Engineering an antibody Fv against a NIPSNAP domain-containing protein

The target, a NIPSNAP domain-containing protein from Gammaproteobacteria, had the sequence: MKQLRIYTLKDKNTAETYFHHHWPKHLISLPKFGIFINNVYLGTDDQASQVIAIVTLPDGCDPHALNQEYMRSEEFKADMEGFDISGIIRVEEISLETTLF

The starting antibody Fv had these heavy and light variable domains: VH: EVQLVESGGGLVQPGGSLRLSCAASGFEFFFANLHWVRQSPGKGLEWVARIEIFGEKTRYADSVKGRFTISADTSKNTAYLQMNSLRAEDTAIYYCSRFVGGPDGDFNYWGQGTLVTVSS VL: DIQMTQSPILLSASVGDRVTITCRASQDIDDDLAWYQQRTNGSPRLLIYSADDLVSGVPSRFSGSRSGTDFTLTISSLQPEDEADYYCQQEYSEVYTFGAGTKVEIK

Modelled complex:
Amino acid sequence: MKQLRIYTLKDKNTAETYFHHHWPKHLISLPKFGIFINNVYLGTDDQASQVIAIVTLPDGCDPHALNQEYMRSEEFKADMEGFDISGIIRVEEISLETTLF
Amino acid sequence: EVQLVESGGGLVQPGGSLRLSCAASGFEFFFANLHWVRQSPGKGLEWVARIEIFGEKTRYADSVKGRFTISADTSKNTAYLQMNSLRAEDTAIYYCSRFVGGPDGDFNYWGQGTLVTVSS
Amino acid sequence: DIQMTQSPILLSASVGDRVTITCRASQDIDDDLAWYQQRTNGSPRLLIYSADDLVSGVPSRFSGSRSGTDFTLTISSLQPEDEADYYCQQEYSEVYTFGAGTKVEIK
Repeated sequence: MKQLRIYTLKDKNTAETYFHHHWPKHLISLPKFGIFINNVYLGTDDQASQVIAIVTLPDGCDPHALNQEYMRSEEFKADMEGFDISGIIRVEEISLETTLF
Repeated sequence: EVQLVESGGGLVQPGGSLRLSCAASGFEFFFANLHWVRQSPGKGLEWVARIEIFGEKTRYADSVKGRFTISADTSKNTAYLQMNSLRAEDTAIYYCSRFVGGPDGDFNYWGQGTLVTVSS
Repeated sequence: DIQMTQSPILLSASVGDRVTITCRASQDIDDDLAWYQQRTNGSPRLLIYSADDLVSGVPSRFSGSRSGTDFTLTISSLQPEDEADYYCQQEYSEVYTFGAGTKVEIK
């Protein structure tokens, strides 16, 4: 099952830090939870404070429960070392049914 | 939209206890730092307590240390202030707040407040 | 704890006047100072963050400045809706402190 994730950061500089310095660490940690990363994008213009990811979750999972397990994990804590986590203002998770092609 | 809604205020005798609640919505609760700030009648704002929800790290003003406990329940997106051994000087409006500086101010939020009266 | 000494306690001024409120920190707090407005029966509203950065939607007549440990909120031309209490707050330490407040009245 694919999921669109939209991380809204407090400002552009925080989004750039999260995208460039912390998201590469998630590329290693997320698969340990069965989460495949399809792509990660940094927003531009009016969305410059956003990081957008497309991921694939294990079949039959509860997406919210899995994300809570990941965010409470030592892997996620290590990924976020040195980052002011209160700068993540909102996380939107949009479940995707199917693709056009 | 961000909302912080305080509740649990009321009249209590000195030495008594109350628990305040702060129901939060519209932001990522698990990543937030939340605060309790109080305002006595005719007085200014006084910071009371802070919780960093992600790390479960708490801080208290000296005036309440040992008597008040801030906590959070991430399953309910709710923060609490447990107030024990209440004194007359604890009489105030108690605000729940999120302090995040930024260009659009949408990240600095205050609830409406809940009144606590400590009186014989 | 970092003490924030705010002055004046009460300020009476006319519409159109330039109003200045000062706040002194008991130690260096870098630029980690905020200014809040609180109207009668309202919750506090952030005006200035990081000492001199104006929040979006706050009128441009409000400005902040820093000189060492001295911080200033200025209202360049006082308006009737600016009648309120004003507070500084340091965000430098984990024990956040407010100034005692300044009541601004229209005379």

The site on the target comprised Met71, Arg72, Phe76, Lys77, Ile85 and Ser86 in helices, Ile89, Arg90 and Val91 in strands, and Lys10, Asp11 and Ile88 in loops. Residues are numbered sequentially along each chain, and antibody residues are marked heavy or light. All structures and binding effects described here are computed estimates that would have to be confirmed by experiment.

In the starting model, heavy Glu28 of CDR-H1 lay against target Val91, heavy Phe30 against Met71 and Arg72, heavy Phe31 against Met71, Phe76, Ile85 and Ile88, and heavy Asn33 against Ser86. Heavy Phe54 of CDR-H2 met target Phe76, Lys77 and Ile85. In CDR-H3, heavy Val100 touched target Lys10, and heavy Phe107 touched Lys10 and Ile89. Heavy Thr74, in the framework, hydrogen-bonded to target Arg72. Each variant was built from, and compared with, the best design up to that point, called the parent.

Variant 1. When heavy Phe31Tyr was put into the binder, predicted affinity for the target fell. The original phenyl ring had sat among target Met71, Phe76, Ile85 and Ile88, whereas the tyrosine variant could not be placed reliably on the target. Tyrosine adds only a hydroxyl, but burying that group is costly unless it finds a hydrogen-bond partner. This nonpolar cluster probably offered neither a partner nor spare room. The parent was kept.

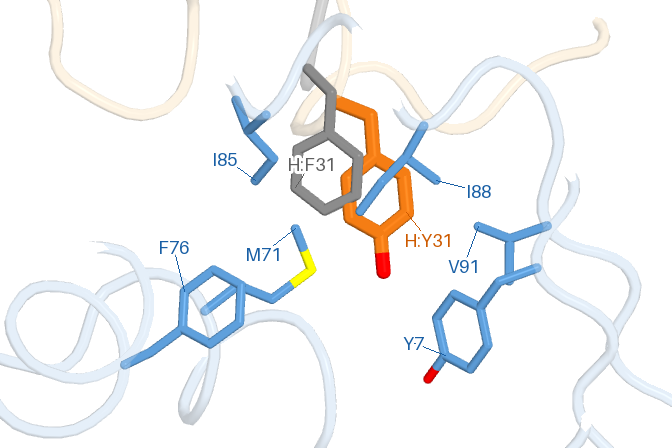
Heavy Phe31Tyr is shown near target Met71, Phe76, Ile85 and Ile88, with the old side chain in gray, the new one in orange and target residues in blue. In every panel, a dashed line is a polar contact in that particular model; only those that persist from model to model count as bonds in the text.

Variant 2. Heavy Asn33Val with heavy Arg98Val made predicted binding weaker. Heavy Asn33 had rested on target Ser86, while heavy Arg98, at the base of CDR-H3, had grazed Ser86, Ile88 and Ile89. The variant gave no dependable model of the complex. Valine is short, branched and unable to hydrogen-bond through its side chain, so it may have lacked the polarity or reach of the residues it replaced. The two effects could not be separated, and neither substitution was retained.

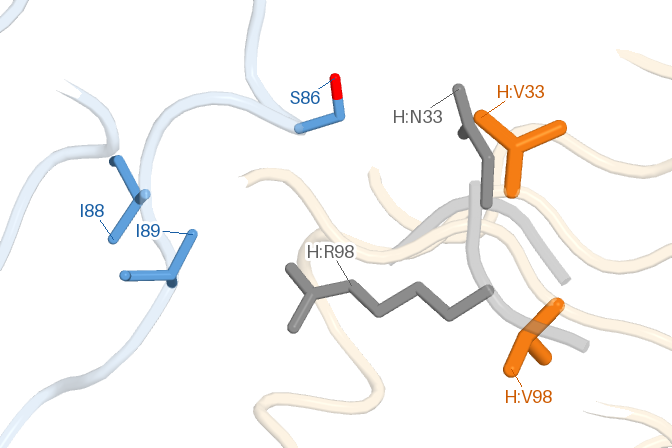
Heavy Arg98Val and heavy Asn33Val are shown with target Ser86, Ile88 and Ile89.

Variant 3. The affinity of the variant combining heavy Phe31Trp, Asn33Asp and Phe107His was predicted to sink far below the parent's. The original residues had met, respectively, the target's nonpolar cluster, Ser86, and the pair Lys10 and Ile89; where their replacements sat was uncertain. Tryptophan could have crowded the cluster, aspartate brought a charge that is costly to shield from water, and histidine offered Ile89 a more polar ring. Any of these might have contributed, and all were discarded.

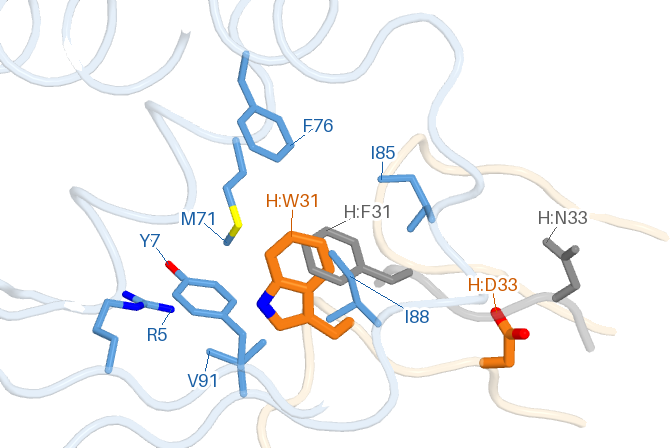
Heavy Phe31Trp and heavy Asn33Asp are shown with target residues including Met71, Phe76, Ile85 and Ile88.

Variant 4. Heavy Phe31Trp with heavy Phe54Ile appeared highly detrimental to predicted binding. The two phenylalanines had shared target Phe76 and Ile85, with heavy Phe54 also reaching Lys77. Enlarging one ring and replacing the other with a branched aliphatic group left no well-defined binding geometry. Both replacements were hydrophobic, which suggested that this surface also required a particular shape. The parent stood.

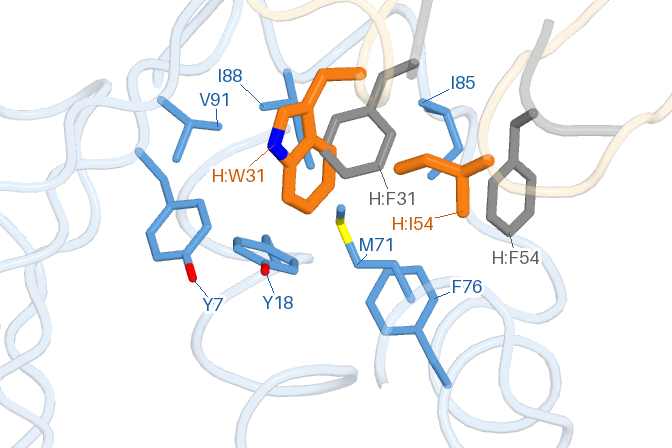
Heavy Phe31Trp and heavy Phe54Ile are shown with target residues including Met71, Phe76, Ile85 and Ile88.

Variant 5. In the heavy Gly55Glu variant, predicted recognition of the target was far better. Neither glycine nor glutamate at this CDR-H2 position made a persistent contact with the target, and the hydrogen bond from heavy Thr74 to target Arg72 was lost, so the contacts did not explain the gain. Replacing glycine may have restrained the loop bearing heavy Phe54, or the negative charge may have complemented target Lys77 at a distance. This variant became the parent.

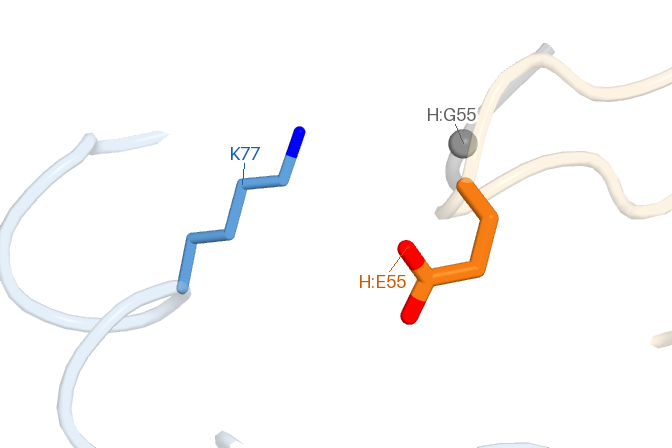
Heavy Gly55Glu is shown with target Lys77.

Variant 6. Putting heavy Phe30Ile and Phe31Leu into the binder sharply lowered its predicted affinity. Heavy Phe30, which in this parent touched only target Arg72, gave way to an isoleucine that touched Met71 as well. Heavy Leu31 kept target Met71, Ile85 and Ile88 but lost Phe76. Elsewhere, heavy Glu28 exchanged a backbone hydrogen bond with target Ile89 for a hydrogen bond to Gln68, and heavy Val100 left Lys10, while heavy Phe54 gained target Met80 and heavy Phe107 gained Arg90. The new contacts evidently did not compensate, perhaps because the aromatic pairing with Phe76 and the backbone bond mattered more. The pair was dropped.

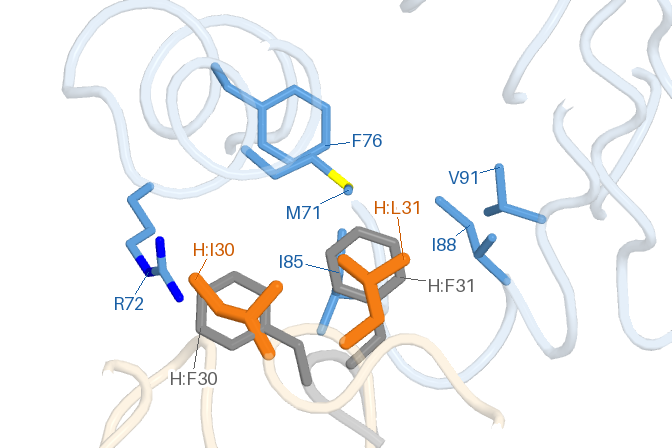
Heavy Phe31Leu and heavy Phe30Ile are shown with target Met71, Arg72, Phe76, Ile85, Ile88 and Val91.

Variant 7. Heavy Phe31Met with heavy Pro103Tyr made modelled binding much weaker. Like leucine, methionine retained target Met71, Ile85 and Ile88 but missed Phe76, and the backbone bond between heavy Glu28 and target Ile89 again disappeared. In CDR-H3, the proline had only skimmed target Lys10 and Asp11, whereas tyrosine lay on Lys10 and Ile89. Heavy Asn33 gained a hydrogen bond to target Ser86 and heavy Phe54 reached Met80, but heavy Glu55 approached the like-charged target Asp84. The repeated losses pointed toward heavy position 31, although removing proline could also have loosened CDR-H3. Neither substitution was kept.

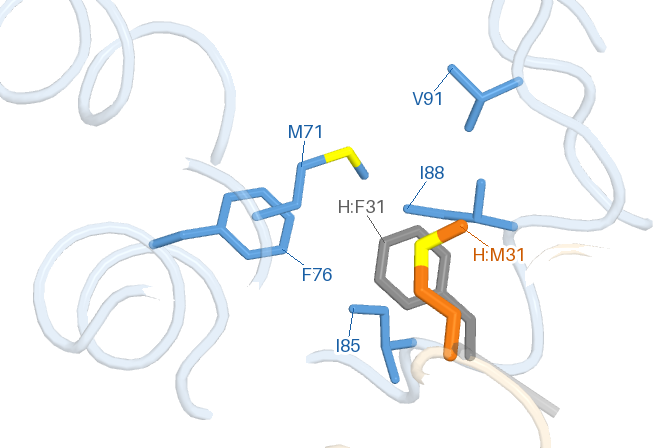
Heavy Phe31Met is shown with target Met71, Phe76, Ile85, Ile88 and Val91.

Variant 8. The computed affinity of the variant carrying heavy Phe30Tyr, heavy Gly101Trp and light Asp52Ser rose above the parent's. Heavy Tyr30 lay against target Arg72 as phenylalanine had, and an aromatic ring is a good partner for arginine's flat, charged end. Heavy Trp101, despite its bulk, only brushed target Lys10, just as glycine had. Light position 52, in CDR-L2, had no lasting target contact in either form. These essentially unchanged contacts did not reveal the source of the gain, and all three substitutions passed into the new parent.

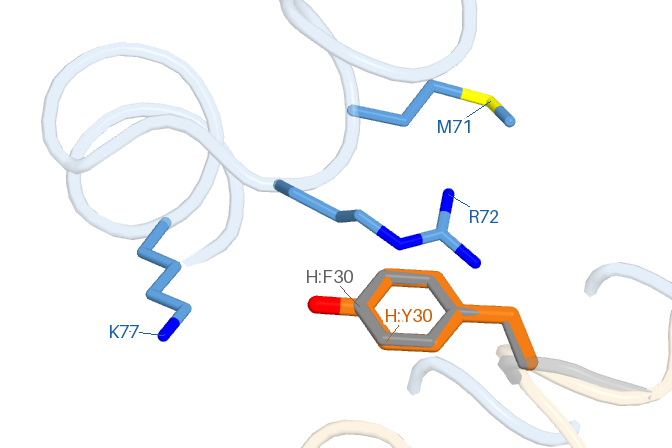
Heavy Phe30Tyr is shown with target Met71, Arg72 and Lys77.

Variant 9. Heavy Phe31Met, Val100Trp and Phe107Gly together appeared severely detrimental to predicted binding. In the parent, heavy Phe31 occupied its cluster and formed a backbone hydrogen bond with target Ser86, while heavy Val100 and Phe107 both covered target Lys10 and Ile89. No trustworthy arrangement emerged for the variant. Removing two rings and adding bulk at heavy position 100 probably disturbed both patches at once, and the parent was retained.

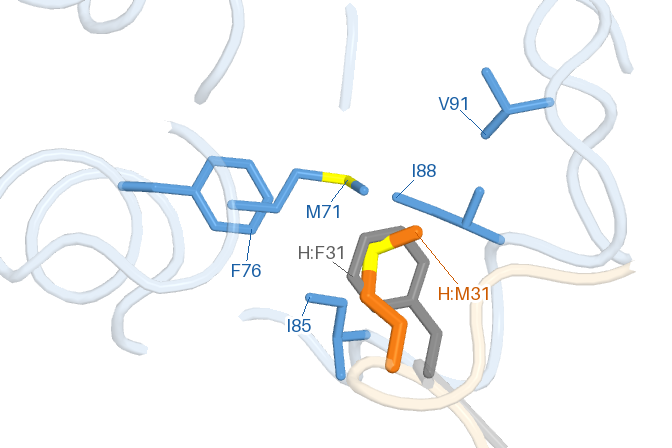
Heavy Phe31Met is shown beside target Met71, Phe76, Ile85, Ile88 and Val91.

Variant 10. In the heavy Asn33His variant, predicted recognition of the target was intact, at about the parent's level. Asparagine now made only glancing contact with target Ser86, and the larger imidazole ring settled against it more fully. Heavy Glu55, however, came close to target Asp84. Better packing may have been offset by repulsion, or both effects may have been small. With no clear advantage, histidine was not adopted.

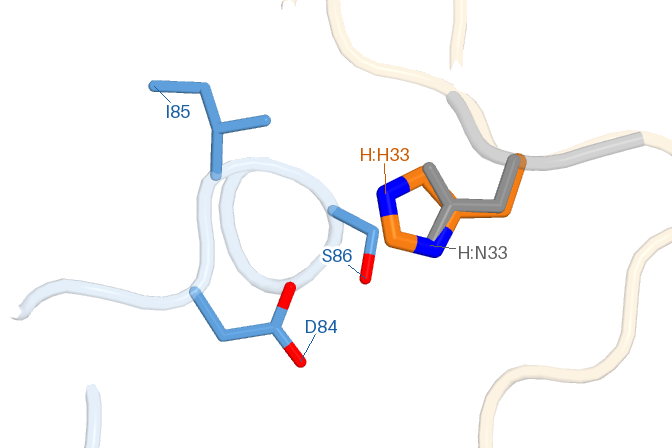
Heavy Asn33His is shown with target Asp84, Ile85 and Ser86.

Variant 11. When heavy Tyr30Glu and Asn33Arg were introduced, predicted affinity fell. Arginine did much more than the asparagine it replaced, forming a salt bridge with target Asp84 and both hydrogen-bonding to and resting on Ser86. Heavy Glu28 also gained contact with target Val91. Heavy Glu30, though, gave up the tyrosine's contact with target Arg72 and merely grazed Gln68, so opposite charges did not guarantee a salt bridge. Losing the ring may have outweighed the polar gains, which must repay the cost of displacing water. Arginine was not tested alone, and both substitutions were discarded.

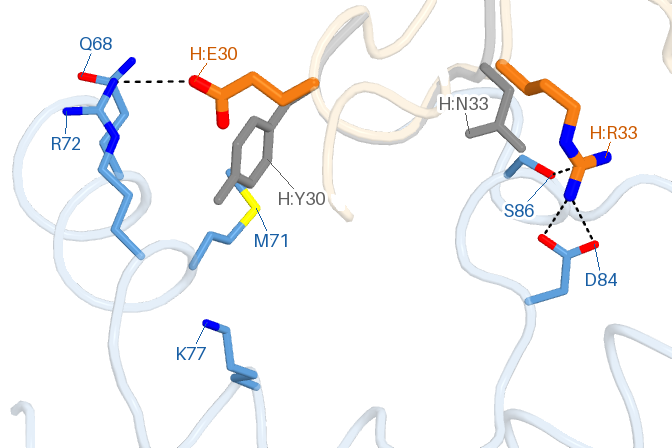
Heavy Tyr30Glu and heavy Asn33Arg are shown with target residues including Gln68, Arg72, Asp84 and Ser86.

Variant 12. Heavy Ile53Pro with heavy Arg98Trp made predicted binding stronger. Heavy Arg98 had scarcely reached target Ile89, whereas tryptophan packed against it. A broad, largely nonpolar indole plausibly suited that side chain better than a charged group did, while offering reach that the valine of variant 2 lacked. Heavy position 53 had no sustained target contact before or after, but proline might have stiffened CDR-H2 beside heavy Phe54. The credit could not be divided, and the double variant became the parent.

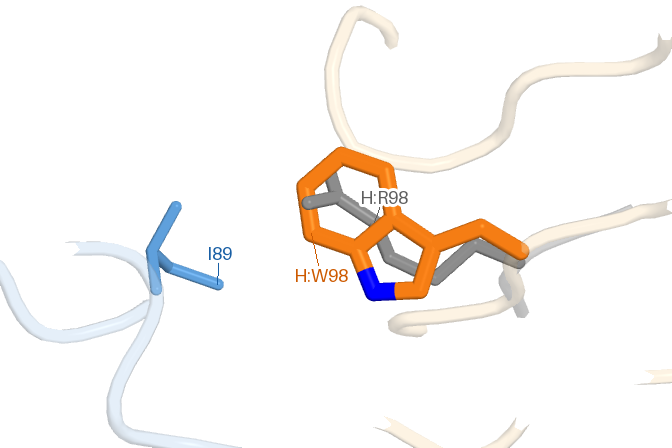
Heavy Arg98Trp is shown with target Ile89.

Variant 13. The light Asp32Glu variant's predicted affinity stayed about level with the parent's. Neither residue at this CDR-L1 position engaged the target consistently. Lengthening an acidic side chain by one methylene, away from the interface, would be expected to matter little. Aspartate was kept.

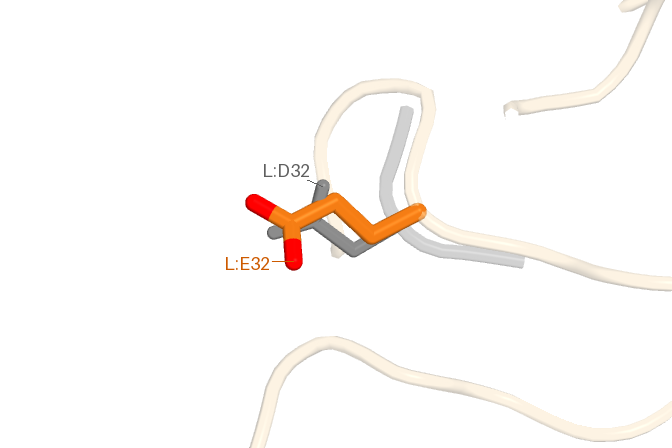
Light Asp32Glu is shown, with no target residue near enough to be drawn.

Variant 14. Heavy Phe107Ile appeared detrimental to computed binding. Phenylalanine had spanned target Lys10 and Ile89, but isoleucine touched only Ile89. Heavy Pro103 also lost target Asp11, and heavy Asp104 moved against that residue, bringing two negative charges together. The ring therefore seemed both to cover the lysine and to hold CDR-H3 in a favorable position. The parent was unchanged.

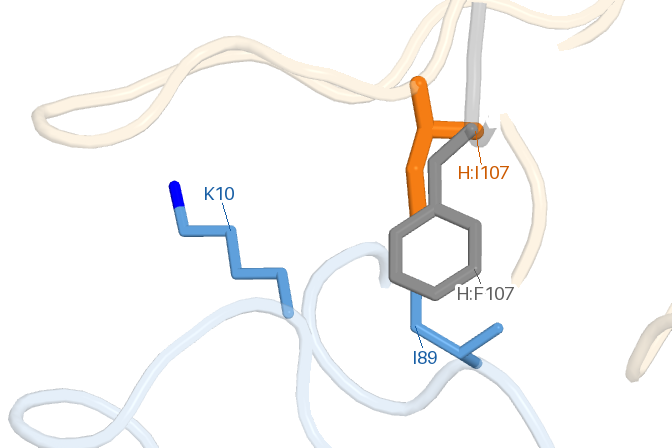
Heavy Phe107Ile is shown with target Lys10 and Ile89.

Variant 15. In the variant with heavy Asn33His, heavy Phe99Tyr and light Asp53Asn, predicted recognition of the target was much poorer. Histidine again improved on asparagine's light contact with target Ser86, and heavy Glu55 again neared target Asp84. Heavy position 99 and light position 53 made no stable target contact in either form. Since histidine alone had been neutral in an earlier parent, the other substitutions, or the combination, may have acted indirectly, but the contacts did not account for so large a loss. None was retained.

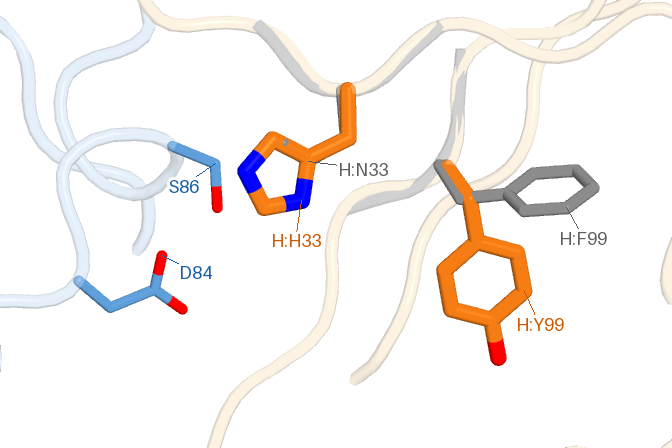
Heavy Asn33His and heavy Phe99Tyr are shown with target Asp84 and Ser86.

The best design overall was variant 12, which carried heavy Phe30Tyr, Ile53Pro, Gly55Glu, Arg98Trp and Gly101Trp, together with light Asp52Ser. It was predicted to bind far better than the starting Fv, and its interface was modelled with confidence.

Its sequence was: VH: EVQLVESGGGLVQPGGSLRLSCAASGFEFYFANLHWVRQSPGKGLEWVARIEPFEEKTRYADSVKGRFTISADTSKNTAYLQMNSLRAEDTAIYYCSWFVWGPDGDFNYWGQGTLVTVSS VL: DIQMTQSPILLSASVGDRVTITCRASQDIDDDLAWYQQRTNGSPRLLIYSASDLVSGVPSRFSGSRSGTDFTLTISSLQPEDEADYYCQQEYSEVYTFGAGTKVEIK

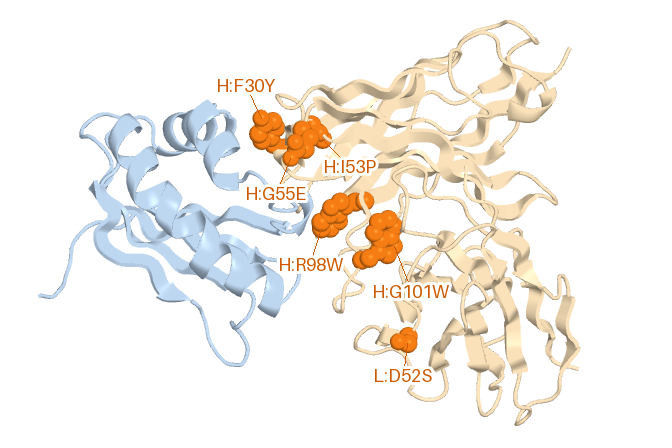
The whole final complex is shown with the target in pale blue, the binder in pale orange and the side chains that differ from the start as orange spheres.

The predictions favored a heavy-chain interface built on two largely nonpolar patches. At the first, target Met71, Phe76, Ile85 and Ile88 called for phenylalanine at heavy position 31: every variant that replaced it fared worse, although only tyrosine was tested alone. Heavy Phe54 adjoined it on target Phe76, Lys77 and Ile85, and an aromatic residue at heavy position 30 covered Arg72. At the second patch, target Lys10 and Ile89 were best served by a phenyl ring at heavy position 107 alongside heavy Val100, with heavy Trp98 on Ile89. The backbone bond from heavy Glu28 to target Ile89 and the contact of heavy Pro103 with target Asp11 completed the interface. Glutamate was strongly preferred to glycine at heavy position 55, despite making no steady contact.

The predictions argued against a hydroxyl or a change of size at heavy position 31, and against exchanging the interface rings for aliphatic or polar side chains. They also suggested caution about pressing acidic residues toward target Asp11 or Asp84. Added contacts around target Asp84 and Ser86 brought no net predicted gain in any variant that made them.